Engineer: The target is an antibiotic biosynthesis monooxygenase from Bacteroidota, with this sequence: MIVRLVKMTFRPEEVQRFQGLFERWKDKIIGSPGCLALELLHDVEDPCVFFTHSHWRSPADLEAYRVSDVFGNVWPVVKTLFSSPAEAWSTTSEHLLPERKSSTPHLPE

The binder is a nanobody, numbered sequentially along its chain, and it starts as: QWQLVESGGGLVQAGGSLRLSCTASGFLLRLYVVGWYRQTAGNEREWVAFIFRDGDTFYADSVKGRFTISRDNAKNTVYLQMNSLKPEDTAVYYCAALGGSSSSDLDITTYWGQGTPVTVSS

Backbone model:
């Protein structure tokens, strides 16, 4: 399983536009083969900074998404909204500890 | 070799309509997301509308309900139908083709047209 993090920094006037685009396309992204979870994170200090946090069954599924029509539609548009280049990391989960409740592990959705 | 050309601009009275065209040569426009932008003197380009490769559309609030973006792949052309025009719609209108499938470092190719001026008189 791959945990993918993408940091995006937007021009202030484009934040609402990005949020509208994400609302329209989030279901197409999570509907991609092998996408197990998708989360949009908003930085608590900088209102222009967002992250996508996604879980992929395999590196092959992530690569298939990155060459897909879904990605080819969404990314060119989102990139035009940035104030600085996006950064991305593909990771594996090394430790996952439960929330402060029963011991159920946090699993991709 | 690669070219994106806007046409259809001109002078129109408030409340009138214009249809802008954006035609590509040297590449297939259907493989791109196409956007319309507009610019007044001394200001940055303002986004107006997108048409996506699957035909979905997205509009700026200032034009929603008045402008319609559409695509004719047989003619390698994208249109912007502008109805109920207002003096504040006066600008140079540009189309842009936003490339393409991903590359290794999120690169895209963008083509811009030369612009077509639109003047809406009161």
């Amino acid at each position: 399983m791959i945990v993918r993090l993408v940091k995006m920094t937007f021009r202030p006037e484009e934040v609402q536009r990005f949020q509208g685009l994400f609302e329209r396309w989030k279901d197409k992204i999570i509907g991609s083969p092998g996408c197990l979870a998708l989360e949009l994170l908003h930085d608590v200090e900088d209102p222009c900074v967002f992250f996508t946090h996604s879980h992929w069954r395999s590196p092959a599924d992530l690569e298939a998404y990155r060459v897909s029509d879904v990605f080819g539609n969404v990314w060119p548009v989102v990139k035009t909204l940035f104030s600085s280049p996006a950064e991305a990391w593909s990771t594996t989960s090394e430790h996952l500890l439960p929330e402060r409740k029963s011991s159920t592990p946090h699993l991709p959705e | 070799q690669w070219q994106l050309v806007e046409s259809g601009g001109g002078l129109v009275q408030a409340g009138g309509s214009l249809r802008l065209s954006c035609t590509a040569s040297g590449f297939l426009l259907r493989l791109y997301v196409v956007g319309w932008y507009r610019q007044t003197a001394g200001n940055e380009r303002e986004w107006v509308a997108f048409i996506f490769r699957d035909g979905d559309t997205f509009y700026a609030d200032s034009v929603k309900g008045r402008f319609t973006i559409s695509r004719d792949n047989a003619k390698n052309t994208v249109y912007l139908q502008m109805n109920s025009l207002k003096p504040e719609d006066t600008a140079v209108y540009y189309c842009a083709a936003l490339g393409g499938s991903s590359s290794s470092d999120l690169d895209i190719t963008t083509y811009w047209g030369q612009g077509t001026p639109v003047t809406v008189s009161s």

Where does it sit?

Analyst: On a mostly helical surface, with some strand and loop residues alongside. Every structure and outcome here is a computed prediction, with no binding measurements behind it. Each variant is compared with the baseline, the best design so far.

Engineer: Take the binder's Gly99 to Lys, in CDR3. The glycine only grazes target Pro76.

Analyst: That is predicted to be very damaging, and the binder has no reliable placement. An added positive charge may suit this region poorly, though no contacts are available to show it.

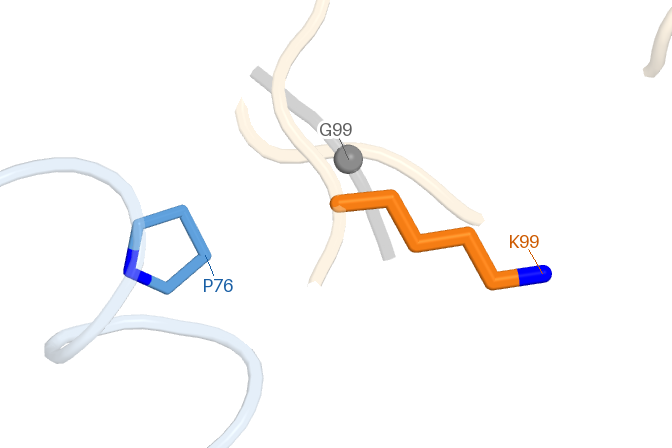
Gly99 to Lys near target Pro76, with the old residue gray, the new one orange and the target blue. The close-ups each come from a single predicted structure, whose polar contacts are dashed; the text follows the consensus of the predictions, so the two can differ.

Engineer: What about Phe58 to Leu in CDR2, with Ser102 to Pro in CDR3? The phenylalanine rests on target Gly20, Leu21 and Arg24, while the serine brushes Arg66 and Val67.

Analyst: The pair is predicted to be highly advantageous and becomes the baseline. Leu58 keeps target Leu21, and Pro102 meets Val67. Binder Leu106 gains target Glu87 and Ala88 but loses a backbone hydrogen bond to Lys79, and binder Leu98 leaves Val77 and Thr80. Proline may stiffen CDR3 usefully, but this variant cannot separate the swaps.

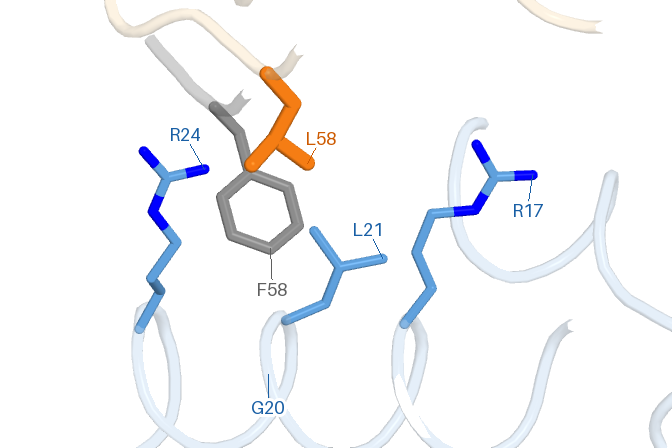
Phe58 to Leu beside target Arg17, Gly20, Leu21 and Arg24.

Engineer: And Val33 to Ala in CDR1, with Ile108 to Trp in CDR3? The valine touches target Asn73 and Val77, the isoleucine Pro76 and Lys79.

Analyst: Together they are predicted to be very harmful. Tryptophan adds target Phe71 and a backbone hydrogen bond to Lys79, but alanine hardly reaches the valine's partners, and binder Leu106 loses its backbone bond to target Trp75. Either a cavity or excess bulk could be responsible.

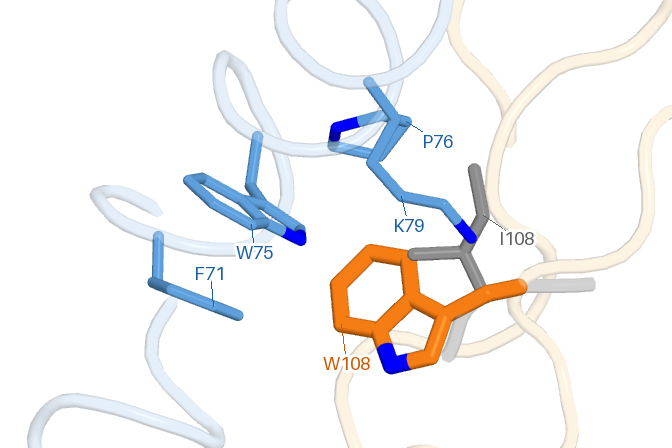
Ile108 to Trp among target Phe71, Trp75, Pro76 and Lys79.

Engineer: Suppose only Ile108 changes, to Met, against the same target Pro76 and Lys79.

Analyst: The swap is predicted to be harmful. Methionine keeps only Lys79, and binder Leu106 loses target Ala88 and the Trp75 bond. A flexible, unbranched chain may brace the loop less well.

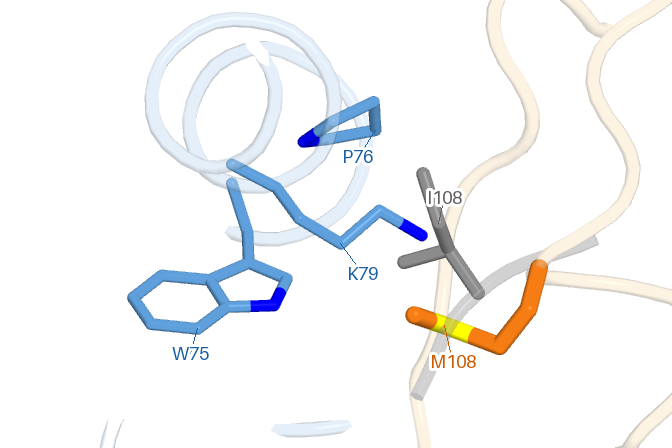
Ile108 to Met near target Trp75, Pro76 and Lys79.

Engineer: How does Gly99 to Met fare, at that glancing contact with target Pro76?

Analyst: It is predicted to be damaging. Methionine also just skims Pro76, so the contacts don't explain the decline.

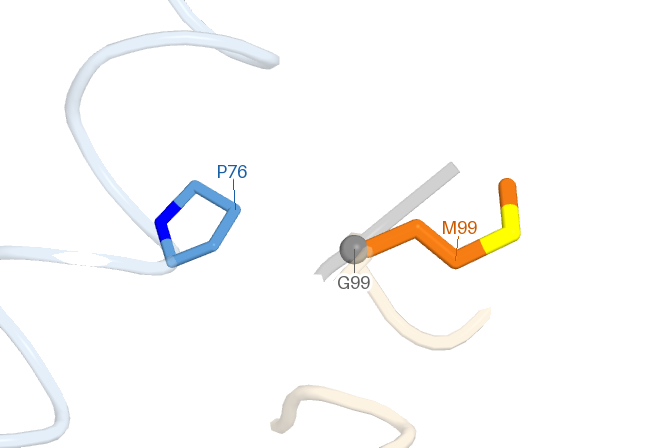
Gly99 to Met beside target Pro76.

Engineer: Consider Leu58 to Asn with Gly99 to Ala. The leucine lies against target Leu21, and the glycine is at the edge of Pro76.

Analyst: This variant is predicted to be severely damaging. Asparagine only brushes target Arg17, Leu21 and Arg24, and alanine gains nothing. Lost hydrophobic packing is a plausible cause, although the alanine may contribute.

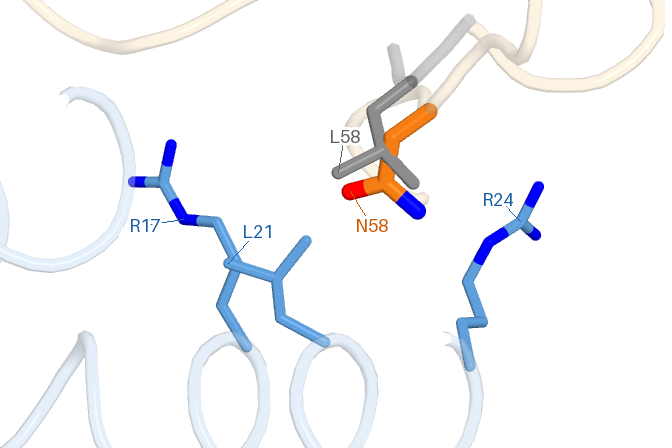
Leu58 to Asn near target Arg17, Leu21 and Arg24.

Engineer: What of Phe52 to Tyr with Leu58 to Glu, both in CDR2? The ring touches target Trp25, Asn73 and Val77, and the leucine Leu21.

Analyst: They are predicted to be tolerated, with essentially no change, so the baseline stays. Tyrosine keeps the ring's partners and adds target Arg24, while glutamate forms salt bridges with Arg17 and Arg24. Charge pairing may make up for the leucine's packing.

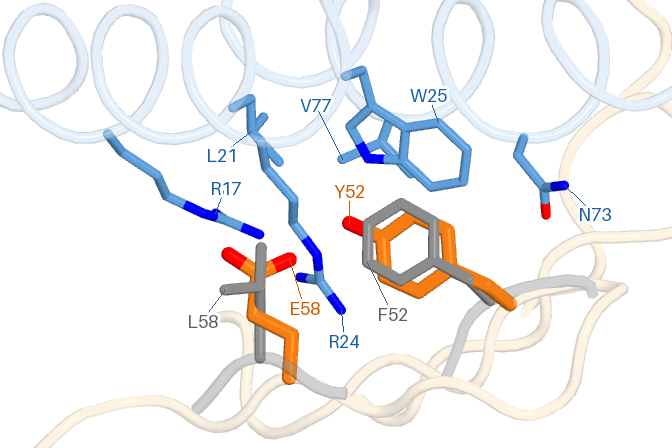
Phe52 to Tyr and Leu58 to Glu with target Arg17, Leu21, Arg24, Trp25, Asn73 and Val77.

Engineer: And Asp107 to Leu in CDR3? The aspartate has a salt bridge with target Lys79.

Analyst: Replacing it is predicted to be harmful. Leucine finds no lasting partner. Despite new packing elsewhere in the loop, binder Asp105 loses its salt bridges to target Arg4 and Arg66, and binder Leu106 its Trp75 bond. Asp107 probably helps position this stretch.

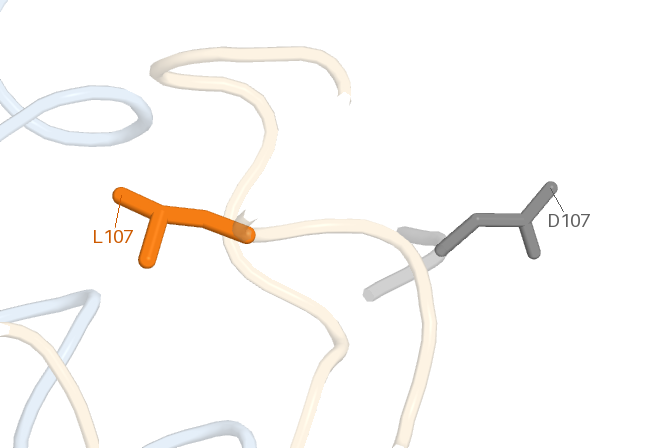
Asp107 to Leu, with the old binder laid onto the new pose.

Engineer: How about Val33 to Ser with Ile108 to Glu? The valine meets target Asn73 and Val77, the isoleucine Pro76 and Lys79.

Analyst: The combination is predicted to be very harmful, and no dependable pose emerges. Making both hydrophobic contacts polar likely removes too much packing.

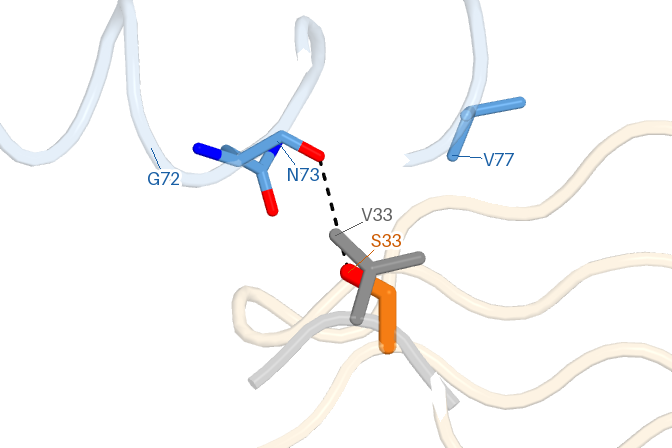
Val33 to Ser near target Gly72, Asn73 and Val77.

Engineer: Take Ile108 to Leu, again at target Pro76 and Lys79.

Analyst: It is predicted to be highly damaging, although leucine keeps both partners. Binder Arg53 loses packing with target Asp69, and binder Leu106 with Ala88, while binder Leu98 regains Val77 and Thr80. Isoleucine's branch next to the backbone may matter, but these shifts hardly explain so large a drop.

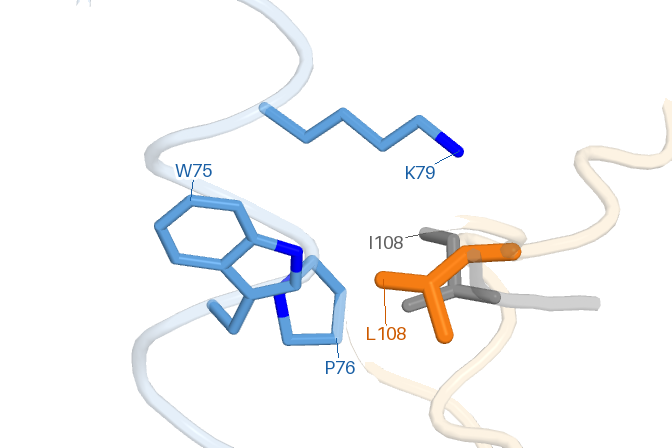
Ile108 to Leu beside target Trp75, Pro76 and Lys79.

Engineer: What happens with Pro102 to Ser? The proline leans on target Val67.

Analyst: The reversal is predicted to be harmful. Serine holds no steady contact. This isolates the proline as a contributor to the earlier gain, perhaps through both packing and rigidity.

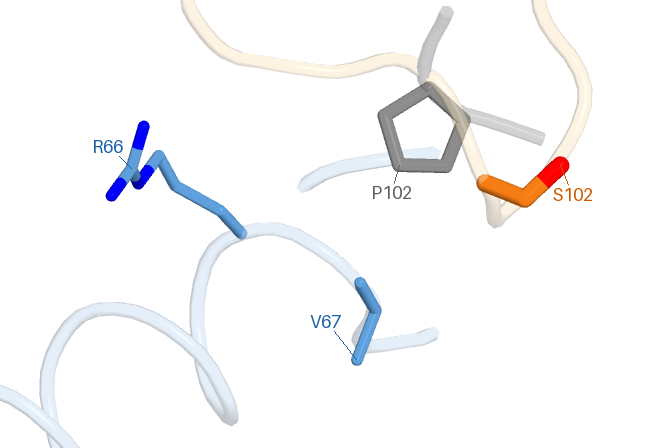
Pro102 to Ser near target Arg66 and Val67.

Engineer: And Gly100 to Pro in CDR3? That glycine has no consistent target contact.

Analyst: This swap is predicted to be helpful and joins the baseline. Proline settles against target Phe71 and Gly72, probably supplying nonpolar surface while limiting the loop's freedom.

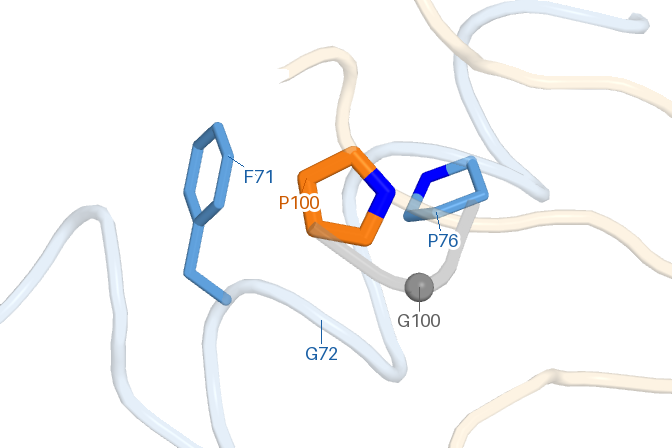
Gly100 to Pro near target Phe71, Gly72 and Pro76, with the old binder laid onto the new pose.

Engineer: Consider Asp54 to Asn in CDR2, with Gly99 to Glu. The aspartate forms a salt bridge with target Lys28, and the glycine grazes Pro76.

Analyst: The pair is predicted to be advantageous, and both carry forward. Asn54 trades the bridge for packing against target Trp25, while Glu99 still scarcely reaches Pro76. The binder's framework Trp47 gains target Glu14 and Leu81, though binder Val33 loses Val77 and binder Arg53 its packing with Asp69. The nanobody may sit a little differently, and neither swap can take sole credit.

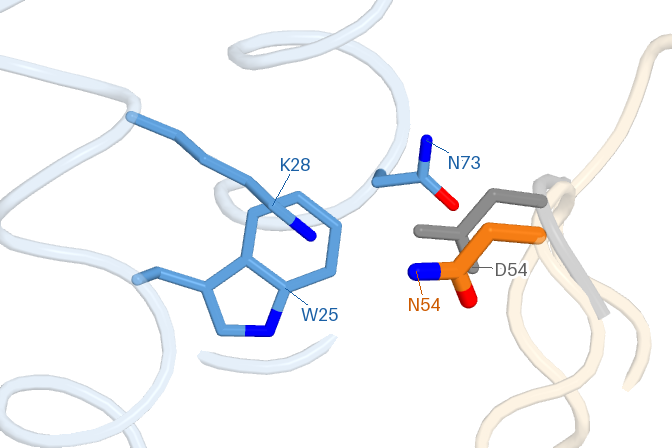
Asp54 to Asn beside target Trp25, Lys28 and Asn73.

Engineer: What about Arg53 to Ser in CDR2, with Asp105 to Trp in CDR3? The arginine pairs with target Asp69 and touches Gly72 and Asn73, while the aspartate bridges Arg4 and Arg66.

Analyst: That is predicted to be severely harmful, leaving the binder's position uncertain. Removing salt bridges from both loops is the likely reason.

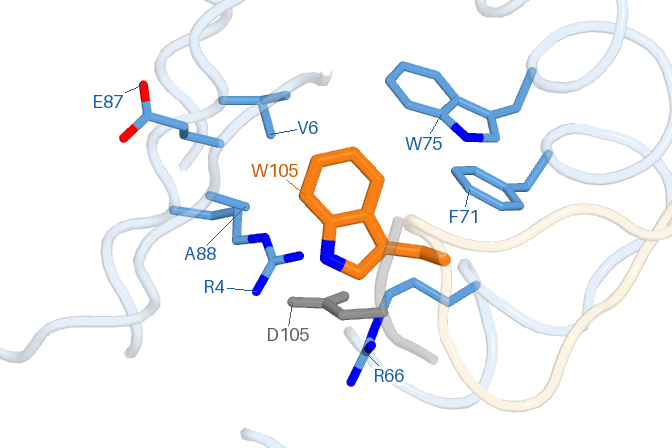
Asp105 to Trp among target residues including Arg4, Arg66, Phe71 and Trp75.

Engineer: And Phe52 to Tyr with Leu98 to Tyr? The phenylalanine contacts target Trp25, Asn73 and Val77, and the CDR3 leucine Pro76.

Analyst: These are predicted to be very damaging, with no trustworthy pose. Since Tyr52 is tolerated in another pairing, suspicion falls on the larger residue at 98, but that is an inference.

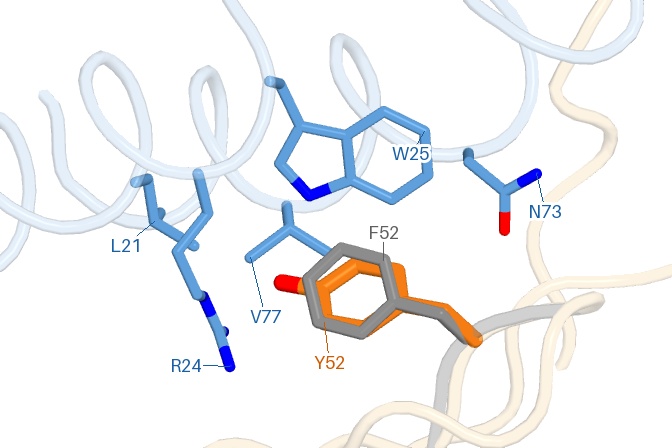
Phe52 to Tyr near target Leu21, Arg24, Trp25, Asn73 and Val77, with the variant laid onto the earlier pose.

Engineer: How does Phe52 to His fare with Leu106 to Phe? The ring has those same partners. The CDR3 leucine nestles against target Trp75, Ala86, Glu87 and Ala88, with a backbone bond to Trp75.

Analyst: The variant is predicted to be highly harmful. Histidine keeps target Trp25 and Val77 and hydrogen bonds to Asn73's backbone, while Phe106 retains every partner and adds Val6. The contacts don't explain the loss, though a buried polar ring or crowding might.

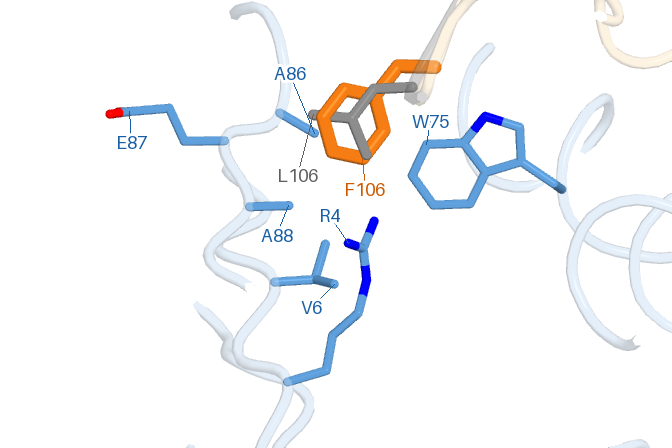
Leu106 to Phe among target Arg4, Val6, Trp75, Ala86, Glu87 and Ala88.

Engineer: Take Arg53 to Ile with Asp105 to Glu. The arginine's salt bridge is to target Asp69, and the aspartate's are to Arg4 and Arg66.

Analyst: Together they are predicted to be very damaging, and the complex has no clear arrangement. Isoleucine cannot pair with a charge, and glutamate may be too long, so either could be the cause.

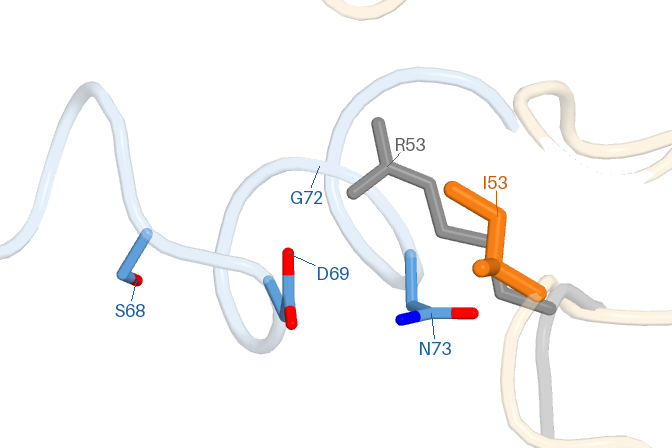
Arg53 to Ile near target Ser68, Asp69, Gly72 and Asn73.

Engineer: What of Val33 to Asp with Phe50 to Tyr? The valine touches target Asn73, and the CDR2 phenylalanine Val77 and Thr80.

Analyst: This pair is predicted to be severely harmful, with no reliable placement. Burying a charge or a hydroxyl near target Val77 may be costly.

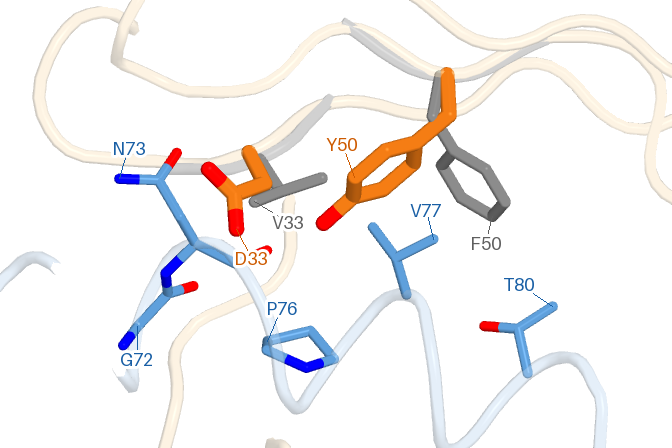
Val33 to Asp and Phe50 to Tyr near target Asn73, Val77 and Thr80, with the variant laid onto the earlier pose.

Engineer: Which design is best overall?

Analyst: The one carrying Asp54 to Asn, Phe58 to Leu, Gly99 to Glu, Gly100 to Pro and Ser102 to Pro. It is predicted to be far better than the start, with a confidently modelled interface: QWQLVESGGGLVQAGGSLRLSCTASGFLLRLYVVGWYRQTAGNEREWVAFIFRNGDTLYADSVKGRFTISRDNAKNTVYLQMNSLKPEDTAVYYCAALEPSPSSDLDITTYWGQGTPVTVSS

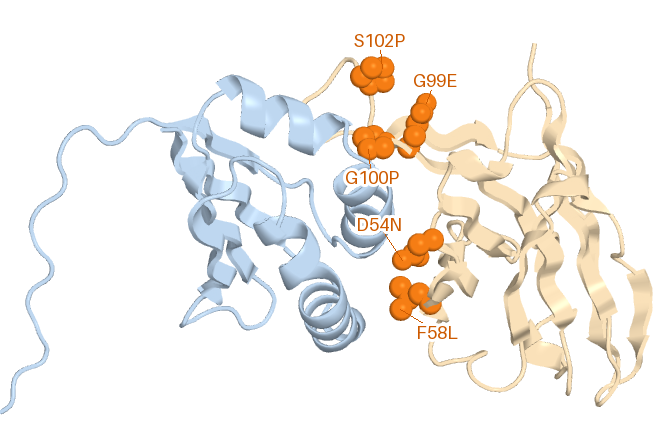
The final complex, with the target pale blue, the binder pale orange and side chains that differ from the start as orange spheres.

Engineer: So what does this target want from a binder?

Analyst: The predictions favor closely fitted nonpolar side chains along the target's stretch from Val67 to Thr80. Single swaps support the binder's Pro100 against Phe71 and Gly72, its Pro102 against Val67, and its Ile108 against Pro76 and Lys79, where even leucine fares badly. They also support binder Asp107 opposite target Lys79.

Paired swaps suggest, less certainly, keeping the binder's Val33, Leu98 and Leu106 aliphatic, its Phe50 and Phe52 aromatic and largely nonpolar, and its Arg53 and Asp105 in their salt bridges. Binder position 58 appears to take leucine for packing or glutamate for the nearby target arginines. Asn54 and Glu99 are favored together.

Avoid lysine or methionine at binder position 99, polar replacements that find no partner, and bulk added just to gain contacts, since a variant can touch more of the target and still be predicted to bind worse.